# Fitting an antibody to an acyl carrier protein

The starting design was an antibody Fv set against an acidic stretch of acyl carrier protein from Leeia. The structures and binding outcomes here were all computed, and none was measured.

Target: MTDQTILDHIKQILSENFEIEPERVHAGANLFTEFDLDSIDAVELAIGLQKLTGRRIQPQDFKEVRTVGDVIAAVQQLLAA

Starting design: VH: EVQLVESGGGLVQPDGSLRLSCAVSGYSITSGSYWNWIRQTPGKGLEWVASVTKRGELLYNPSVKGRITISRDGSKNTFYLQMNSLRAEDTAVYYCAKDEIESFTRMFGVWGQGTLVTVSS VL: DIQLTQSPSSLSASVGDRVTITCRASKSISILWLNLLNWYQQKPGRAPKLLIYAADSLQSGVPSRFSGSGSGTDFTLTISSLQPEDFATYYCQQSYGEPYTFGQGTKVEIK

Predicted starting complex, target first:
Amino acid sequence: MTDQTILDHIKQILSENFEIEPERVHAGANLFTEFDLDSIDAVELAIGLQKLTGRRIQPQDFKEVRTVGDVIAAVQQLLAA
Amino acid sequence: EVQLVESGGGLVQPDGSLRLSCAVSGYSITSGSYWNWIRQTPGKGLEWVASVTKRGELLYNPSVKGRITISRDGSKNTFYLQMNSLRAEDTAVYYCAKDEIESFTRMFGVWGQGTLVTVSS
Amino acid sequence: DIQLTQSPSSLSASVGDRVTITCRASKSISILWLNLLNWYQQKPGRAPKLLIYAADSLQSGVPSRFSGSGSGTDFTLTISSLQPEDFATYYCQQSYGEPYTFGQGTKVEIK
């Protein structure tokens, strides 16, 4: 799965669950300062990524995540396992 | 730089009313975050009082519900705390604060310097 | 409501000492990988200042002698080598659920 395909899915998750316009979603976007994603949003994001990958999200996969690009990298790592 | 400045504190009679203001600069109160009032009494430490969200949702500590109202004016970039039926236990320093998020965690990241409210006995 | 109980309520220590403050929550304040507890420092006449967020993450500009740990219900703030400017009151605060609550505070006095 390409990074662009993963990005398109992330755009869909953010739009459907958090009402974030897809045009605002790019690899450099900070999840916290630009999108205000808190602990409740972390649960919804984890659910959406689990559906995308078919893989269970582990706590350590997301500890270092800050940007959309970090999410893409985490998804690629899950898919490669 | 985000700055918050409280005003409106002072001495007030029991059963009186007072309105506190928090003027915000460097960030639009309708763009993000929760906008908070936190008070500190000499014996009790810190207590969250009320918040208004970027969308205008109003959140209250149950301990103050019915007597205290939070509001905002986006055109003045200012939010308020209206306090009615004041009692001695409402004597406190009142801080306004902006929350911030890091690593999916909310915290009170920017504070004003506080304004003292004294309810005479 | 989630109660946070700090221990001790006050302490006296010398410059250079290792200081440990605990915060116990009345129920777990962890969700997924997140430990939703913050630590603040407050000096007399001043607003609180954030030190640690998410139990163990050091806020930018805070000296590395401060550290935090814990999960679930039990959390610790440590000052590895107490300095004169660390005379203050320290508060834990949970961001798990409304109403947001603070611990009662721990006053640290320099001998």

Numbering runs sequentially along each chain. In the heavy-chain CDR3 loop, I101 and F104 lay against target F32 and L37, while E102 and R106 formed salt bridges with target R66 and D38. Heavy-chain K54 paired with target D36, and light-chain D56 with target K63. Light-chain L32, W33, L34 and L36 covered a patch including target S39, A42 and P59.

Each step altered the template, meaning the best design so far.

## Step 1: heavy-chain E to R at position 102, S to E at 103; light-chain L to N at 34

E102 had paired with target R66, S103 had grazed target F32, and L34 had rested on target S39. Predicted affinity decreased sharply. No reliable pose emerged, perhaps partly because the new arginine repelled R66.

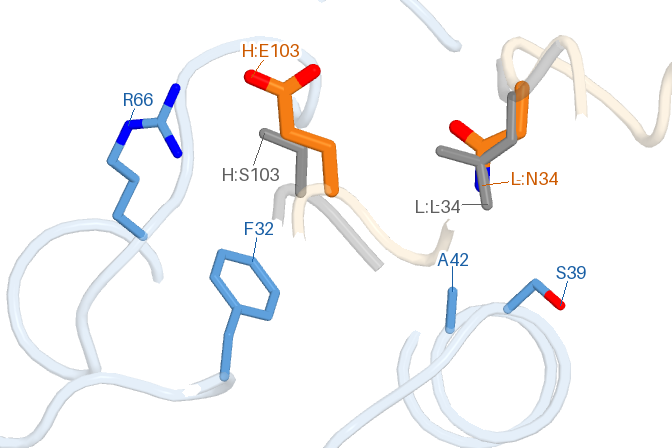
Light-chain L to N at 34 and heavy-chain S to E at 103 are overlaid on the template pose near target S39 and R66 (old side chains gray, new orange, target blue). In every panel, a dashed line is a polar contact in that particular model; only those that persist from model to model count as bonds in the text.

## Step 2: heavy-chain I to V at position 101, R to Y at 106; light-chain L to I at 36

I101 had touched target F32, D36 and L37, R106 had paired with target D38, and L36 had met target S39. The substitutions were predicted to destabilize the complex severely, leaving its arrangement uncertain. Tyrosine lacks the charge to complement D38, one possible cause.

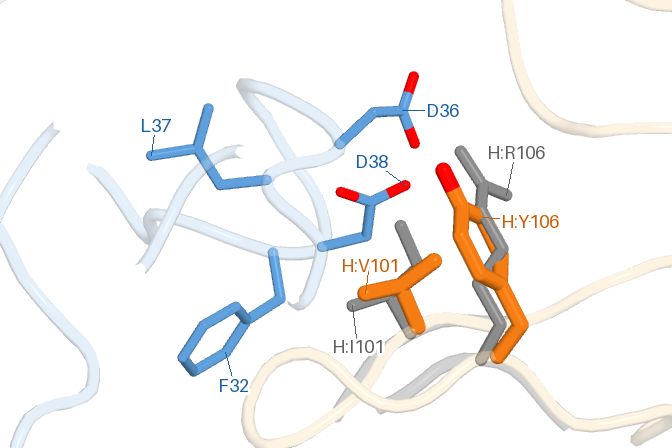
Heavy-chain R to Y at 106 and I to V at 101 are overlaid on the template pose by target F32 and D38.

## Step 3: heavy-chain S to F at position 31, I to M at 101; light-chain Y to F at 53

Only I101 had made steady contact, around target F32. Computed binding went far down, with no dependable pose. Flexible methionine may have fitted less well than a branched side chain.

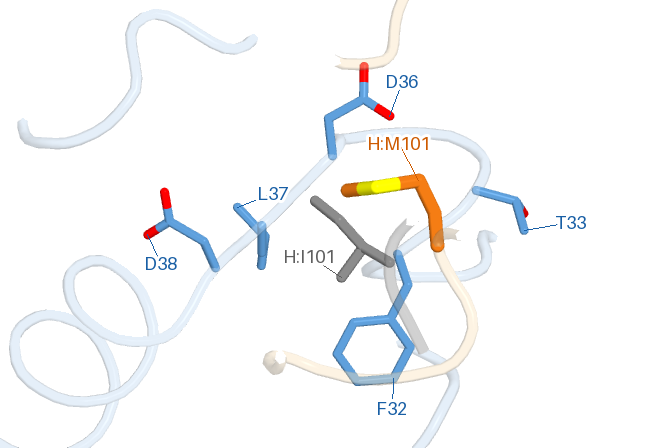
Heavy-chain I to M at 101 appears with target F32, D36 and L37.

## Step 4: heavy-chain S to N at position 33, E to L at 102, M to A at 107

S33 had brushed target D36, E102 had paired with target R66, and M107 had lacked stable contacts. The trio was predicted to be very harmful. The antibody could not be placed reliably, leaving the cause unclear.

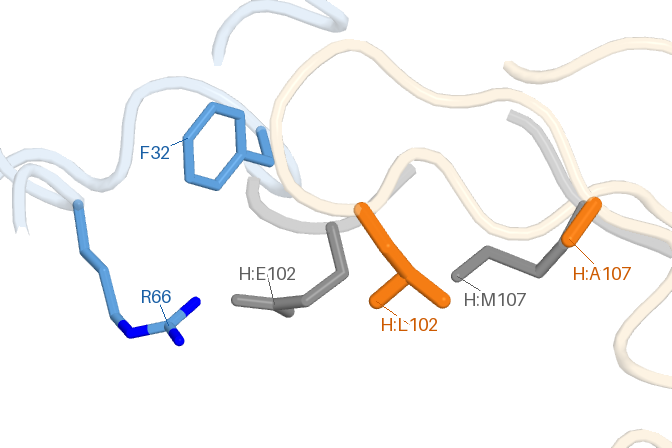
Heavy-chain E to L at 102 and M to A at 107 are overlaid on the template pose near target F32 and R66.

## Step 5: heavy-chain F to Y at position 104, R to H at 106; light-chain D to E at 56

F104 had nestled among target F32, L37, A42 and L45, while R106 and D56 had paired with target D38 and K63. These substitutions were predicted to weaken binding greatly. No convincing pose remained. Tyrosine's hydroxyl may suit that greasy pocket poorly, and histidine is mostly uncharged.

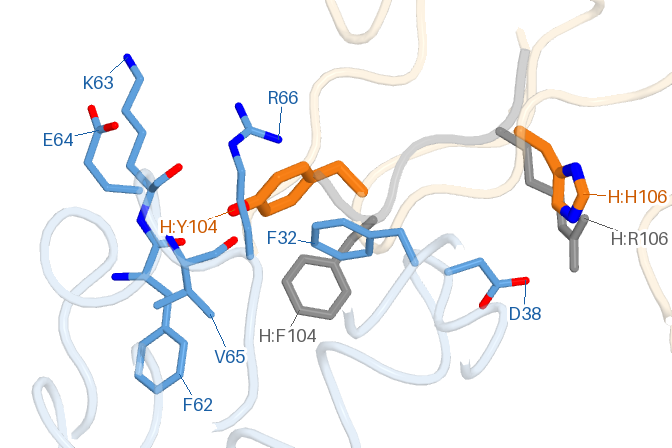
Heavy-chain F to Y at 104 and R to H at 106 are overlaid on the template pose beside target F32, D38 and F62.

## Step 6: heavy-chain G to R at position 32, E to I at 102, F to W at 104

G32 had skimmed target D36, E102 had engaged target R66, and F104 had occupied the pocket. Predicted affinity increased, making this the template.

W104 kept the backbone hydrogen bond to target S39, reached target L31 and V65, and hydrogen-bonded to the target F62 backbone. Its larger ring and NH donor plausibly helped. R32 bonded to the backbone of target F18 and F35, and heavy-chain K54 gained salt bridges to target D38 and D41, so the credit cannot be assigned. I102 made no steady contact, showing that the E102 salt bridge was dispensable here.

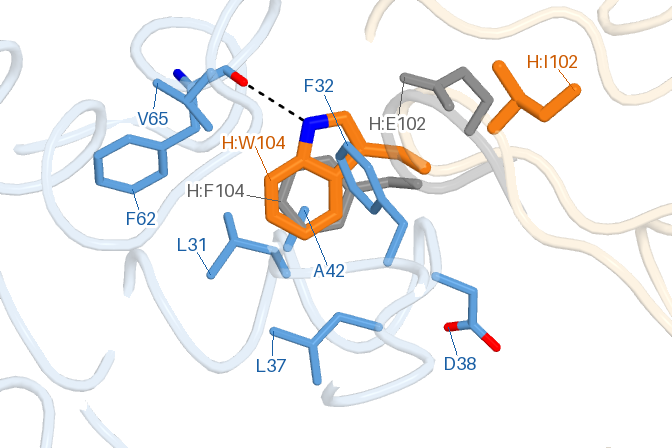
Heavy-chain F to W at 104 and E to I at 102 appear with target L31, F32, F62 and V65.

## Step 7: heavy-chain R to Y at position 32, R to Y at 55, W to F at 104

R32 had bonded to the target backbone at F18 and F35, R55 at N17, and W104 at F62. Computed binding went down steeply. Y32 had no lasting contact, Y55 only grazed target F18, and F104 no longer reached target L31, F62 or V65. A less fully occupied pocket probably contributed.

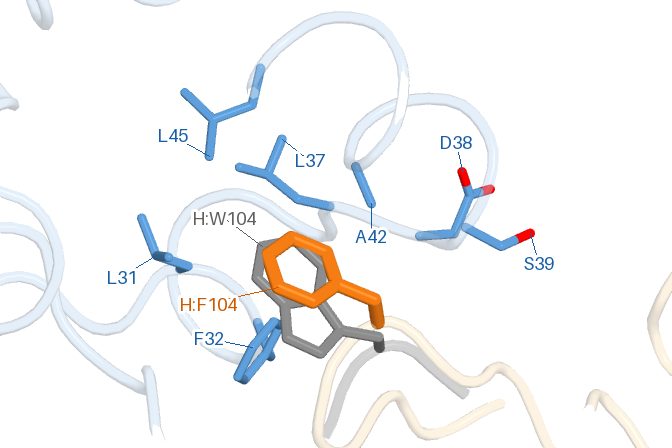
Heavy-chain W to F at 104 is shown among target F32, L37 and A42.

## Step 8: heavy-chain R to G at position 32, S to L at 33, S to T at 103

R32 had held the target F18 and F35 backbone, while S33 and S103 had brushed target D36 and F32. The set was predicted to destabilize the complex considerably. G32 and L33 only skimmed D36, and T103 leaned on target R66. Heavy-chain K54 lost its salt bridges to target D38 and D41, which may explain part of the drop.

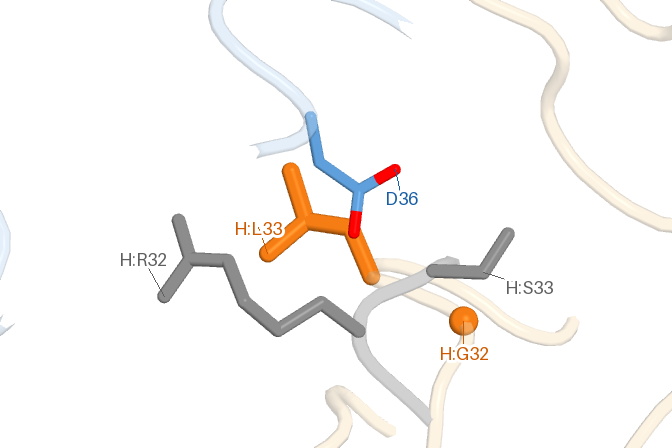
Heavy-chain R to G at 32 and S to L at 33 appear near target D36, with the template laid onto the new pose.

## Step 9: heavy-chain S to N at position 33, R to T at 106; light-chain L to F at 32

S33 had grazed target D36, R106 had bridged target D36 and D38, and L32 had rested on target P59. Predicted affinity decreased dramatically, and no trustworthy pose emerged. Threonine's lack of reach and charge was a likely factor.

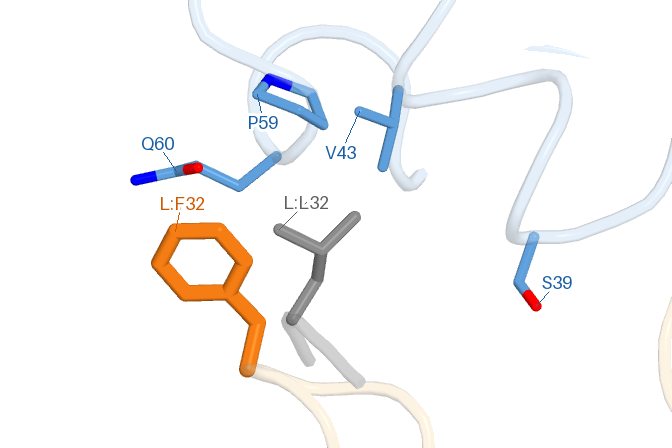
Light-chain L to F at 32 is overlaid on the template pose by target V43 and P59.

## Step 10: heavy-chain R to P at position 32, I to V at 101, S to D at 103

R32 had bonded to target F18 and F35, I101 had covered target F32 and D36 through D38, and S103 had skimmed F32. The combination was predicted to strengthen binding and became the template.

D103 formed a salt bridge with target R66, plausibly restoring the charge pairing once supplied by E102. Heavy-chain R55 also paired with target E44. V101 kept F32 and D36, while P32 made only glancing contact. R32 was therefore not essential, and valine, also present in step 2, was acceptable in this setting.

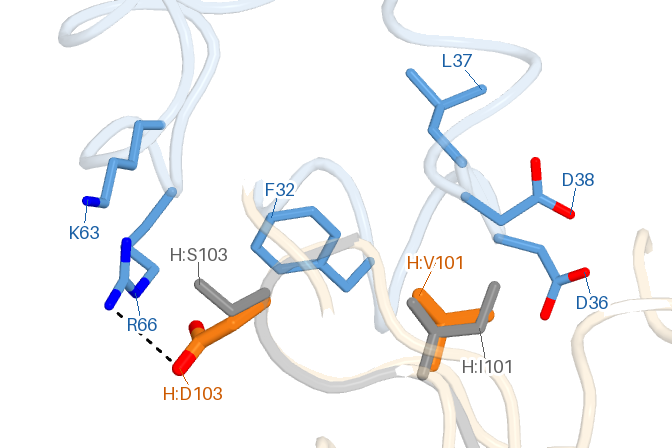
Heavy-chain I to V at 101 and S to D at 103 appear with target F32, D36 and R66.

## Step 11: heavy-chain P to V at position 32, R to K at 55; light-chain L to S at 34

P32 had brushed target F35 and D36, and L34 target S39. R55 had lain on target F18 and paired with target D41 and E44. These substitutions were predicted to be strongly harmful, with the pose unresolved. Lysine keeps the charge, but arginine's broad, flat tip may have mattered.

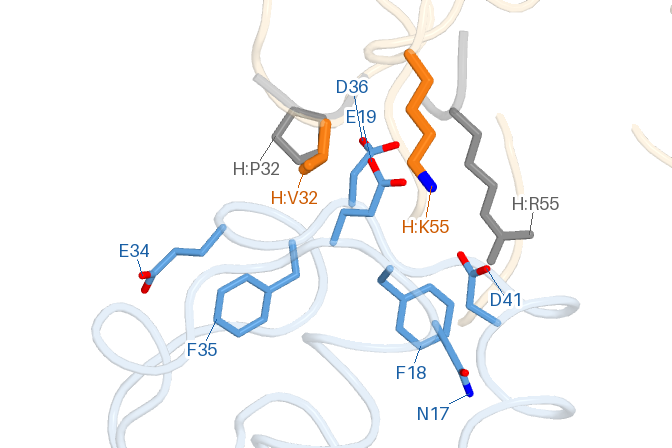
Heavy-chain R to K at 55 and P to V at 32 are overlaid on the template pose near target F18, D36 and D41.

## Step 12: heavy-chain E to T at position 100; light-chain S to I at 30, I to H at 31

E100 and S30 had made no steady contact, and I31 had only grazed target S39 and I40. Computed binding went up, and the variant became the template.

H31 lay against both residues and hydrogen-bonded to S39, which light-chain L32 now also touched. A polar ring seems suited to this mixed surface. T100 and I30 stayed off the interface, though removing a negative charge near an acidic target may also have helped.

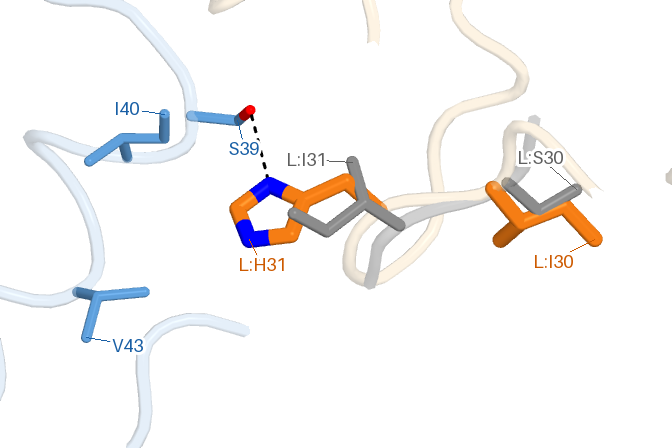
Light-chain I to H at 31 and S to I at 30 appear beside target S39 and I40.

## Step 13: heavy-chain Y to R at position 34, R to H at 106; light-chain L to I at 34

Y34 had skimmed target D36 and D38, R106 had formed salt bridges with both, and L34 had brushed target S39. Predicted affinity decreased. R34 and I34 made only light contact. H106 still touched D38 but lost the salt bridges, the likeliest cause.

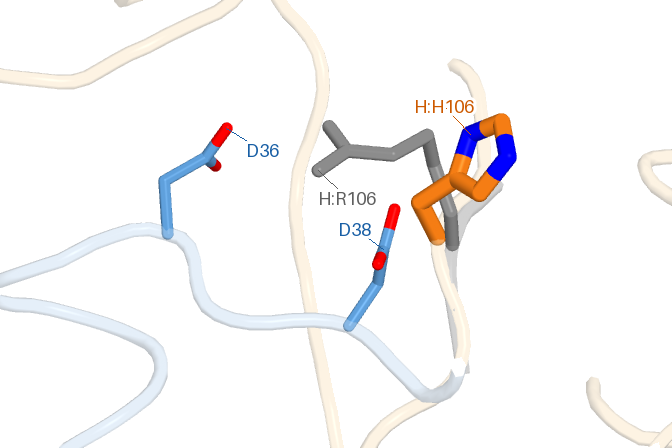
Heavy-chain R to H at 106 is shown with target D36 and D38.

## Step 14: heavy-chain Y to D at position 34, R to T at 55, D to E at 103

Y34 had grazed target D36 and D38, R55 had engaged target N17, F18 and E44, and D103 had paired with target R66. The changes were predicted to weaken binding drastically, and no credible pose remained. Adding an acid and removing a base probably worked against this negative surface.

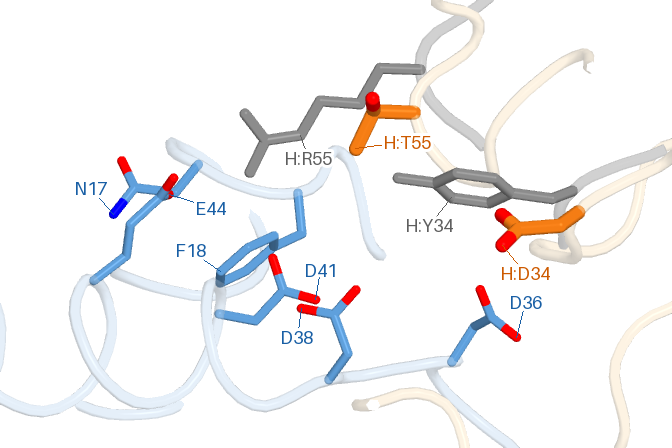
Heavy-chain R to T at 55 and Y to D at 34 are overlaid on the template pose near target D36, D38 and E44.

## Step 15: heavy-chain P to F at position 32, D to L at 103; light-chain L to P at 34

P32 had skimmed target R24 and E34 through D36, D103 had paired with target R66, and L34 had brushed target S39. Computed binding went down substantially. The pose shifted, the new heavy-chain residues made only faint contacts, and P34 made no steady ones. Losing the R66 salt bridge may have contributed.

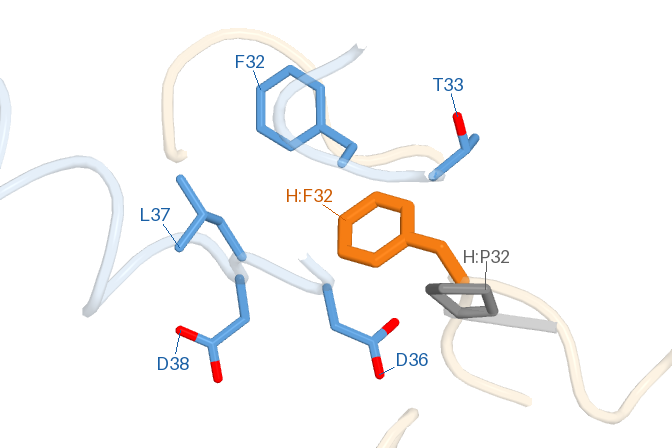
Heavy-chain P to F at 32 appears near target D36, L37 and D38, with the template laid onto the new pose.

## What this target wants

The best design came from step 12 and also carried the substitutions retained from steps 6 and 10. Its predicted affinity was far above the start's, with a confidently modelled interface.

Final design: VH: EVQLVESGGGLVQPDGSLRLSCAVSGYSITSPSYWNWIRQTPGKGLEWVASVTKRGELLYNPSVKGRITISRDGSKNTFYLQMNSLRAEDTAVYYCAKDTVIDWTRMFGVWGQGTLVTVSS VL: DIQLTQSPSSLSASVGDRVTITCRASKSIIHLWLNLLNWYQQKPGRAPKLLIYAADSLQSGVPSRFSGSGSGTDFTLTISSLQPEDFATYYCQQSYGEPYTFGQGTKVEIK

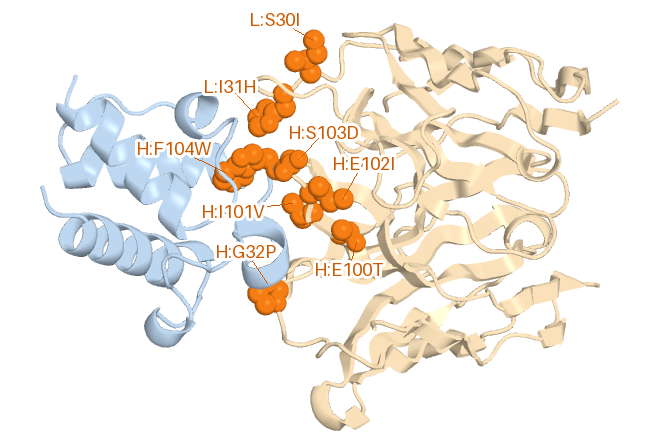
The final complex shows the target in pale blue, the binder in pale orange and the side chains changed from the start as orange spheres.

Substitutions always came in groups, so individual preferences are inferences. The predictions favor tryptophan at heavy-chain 104, in the pocket lined by target L31, F32, L37 and F62, with a branched hydrophobic residue at 101 beside it. They favor positive heavy-chain residues facing the target's acids: K54 at D41, R55 at E44, and R106 at D36 and D38. Heavy-chain D103 complements target R66. Light-chain H31 offers a hydrogen bond to target S39, while light-chain L32 and W33 provide hydrophobic cover around target P59.

The predictions argue against replacing heavy-chain R55 or R106, shrinking W104, or adding negative charge opposite target D36 and D38.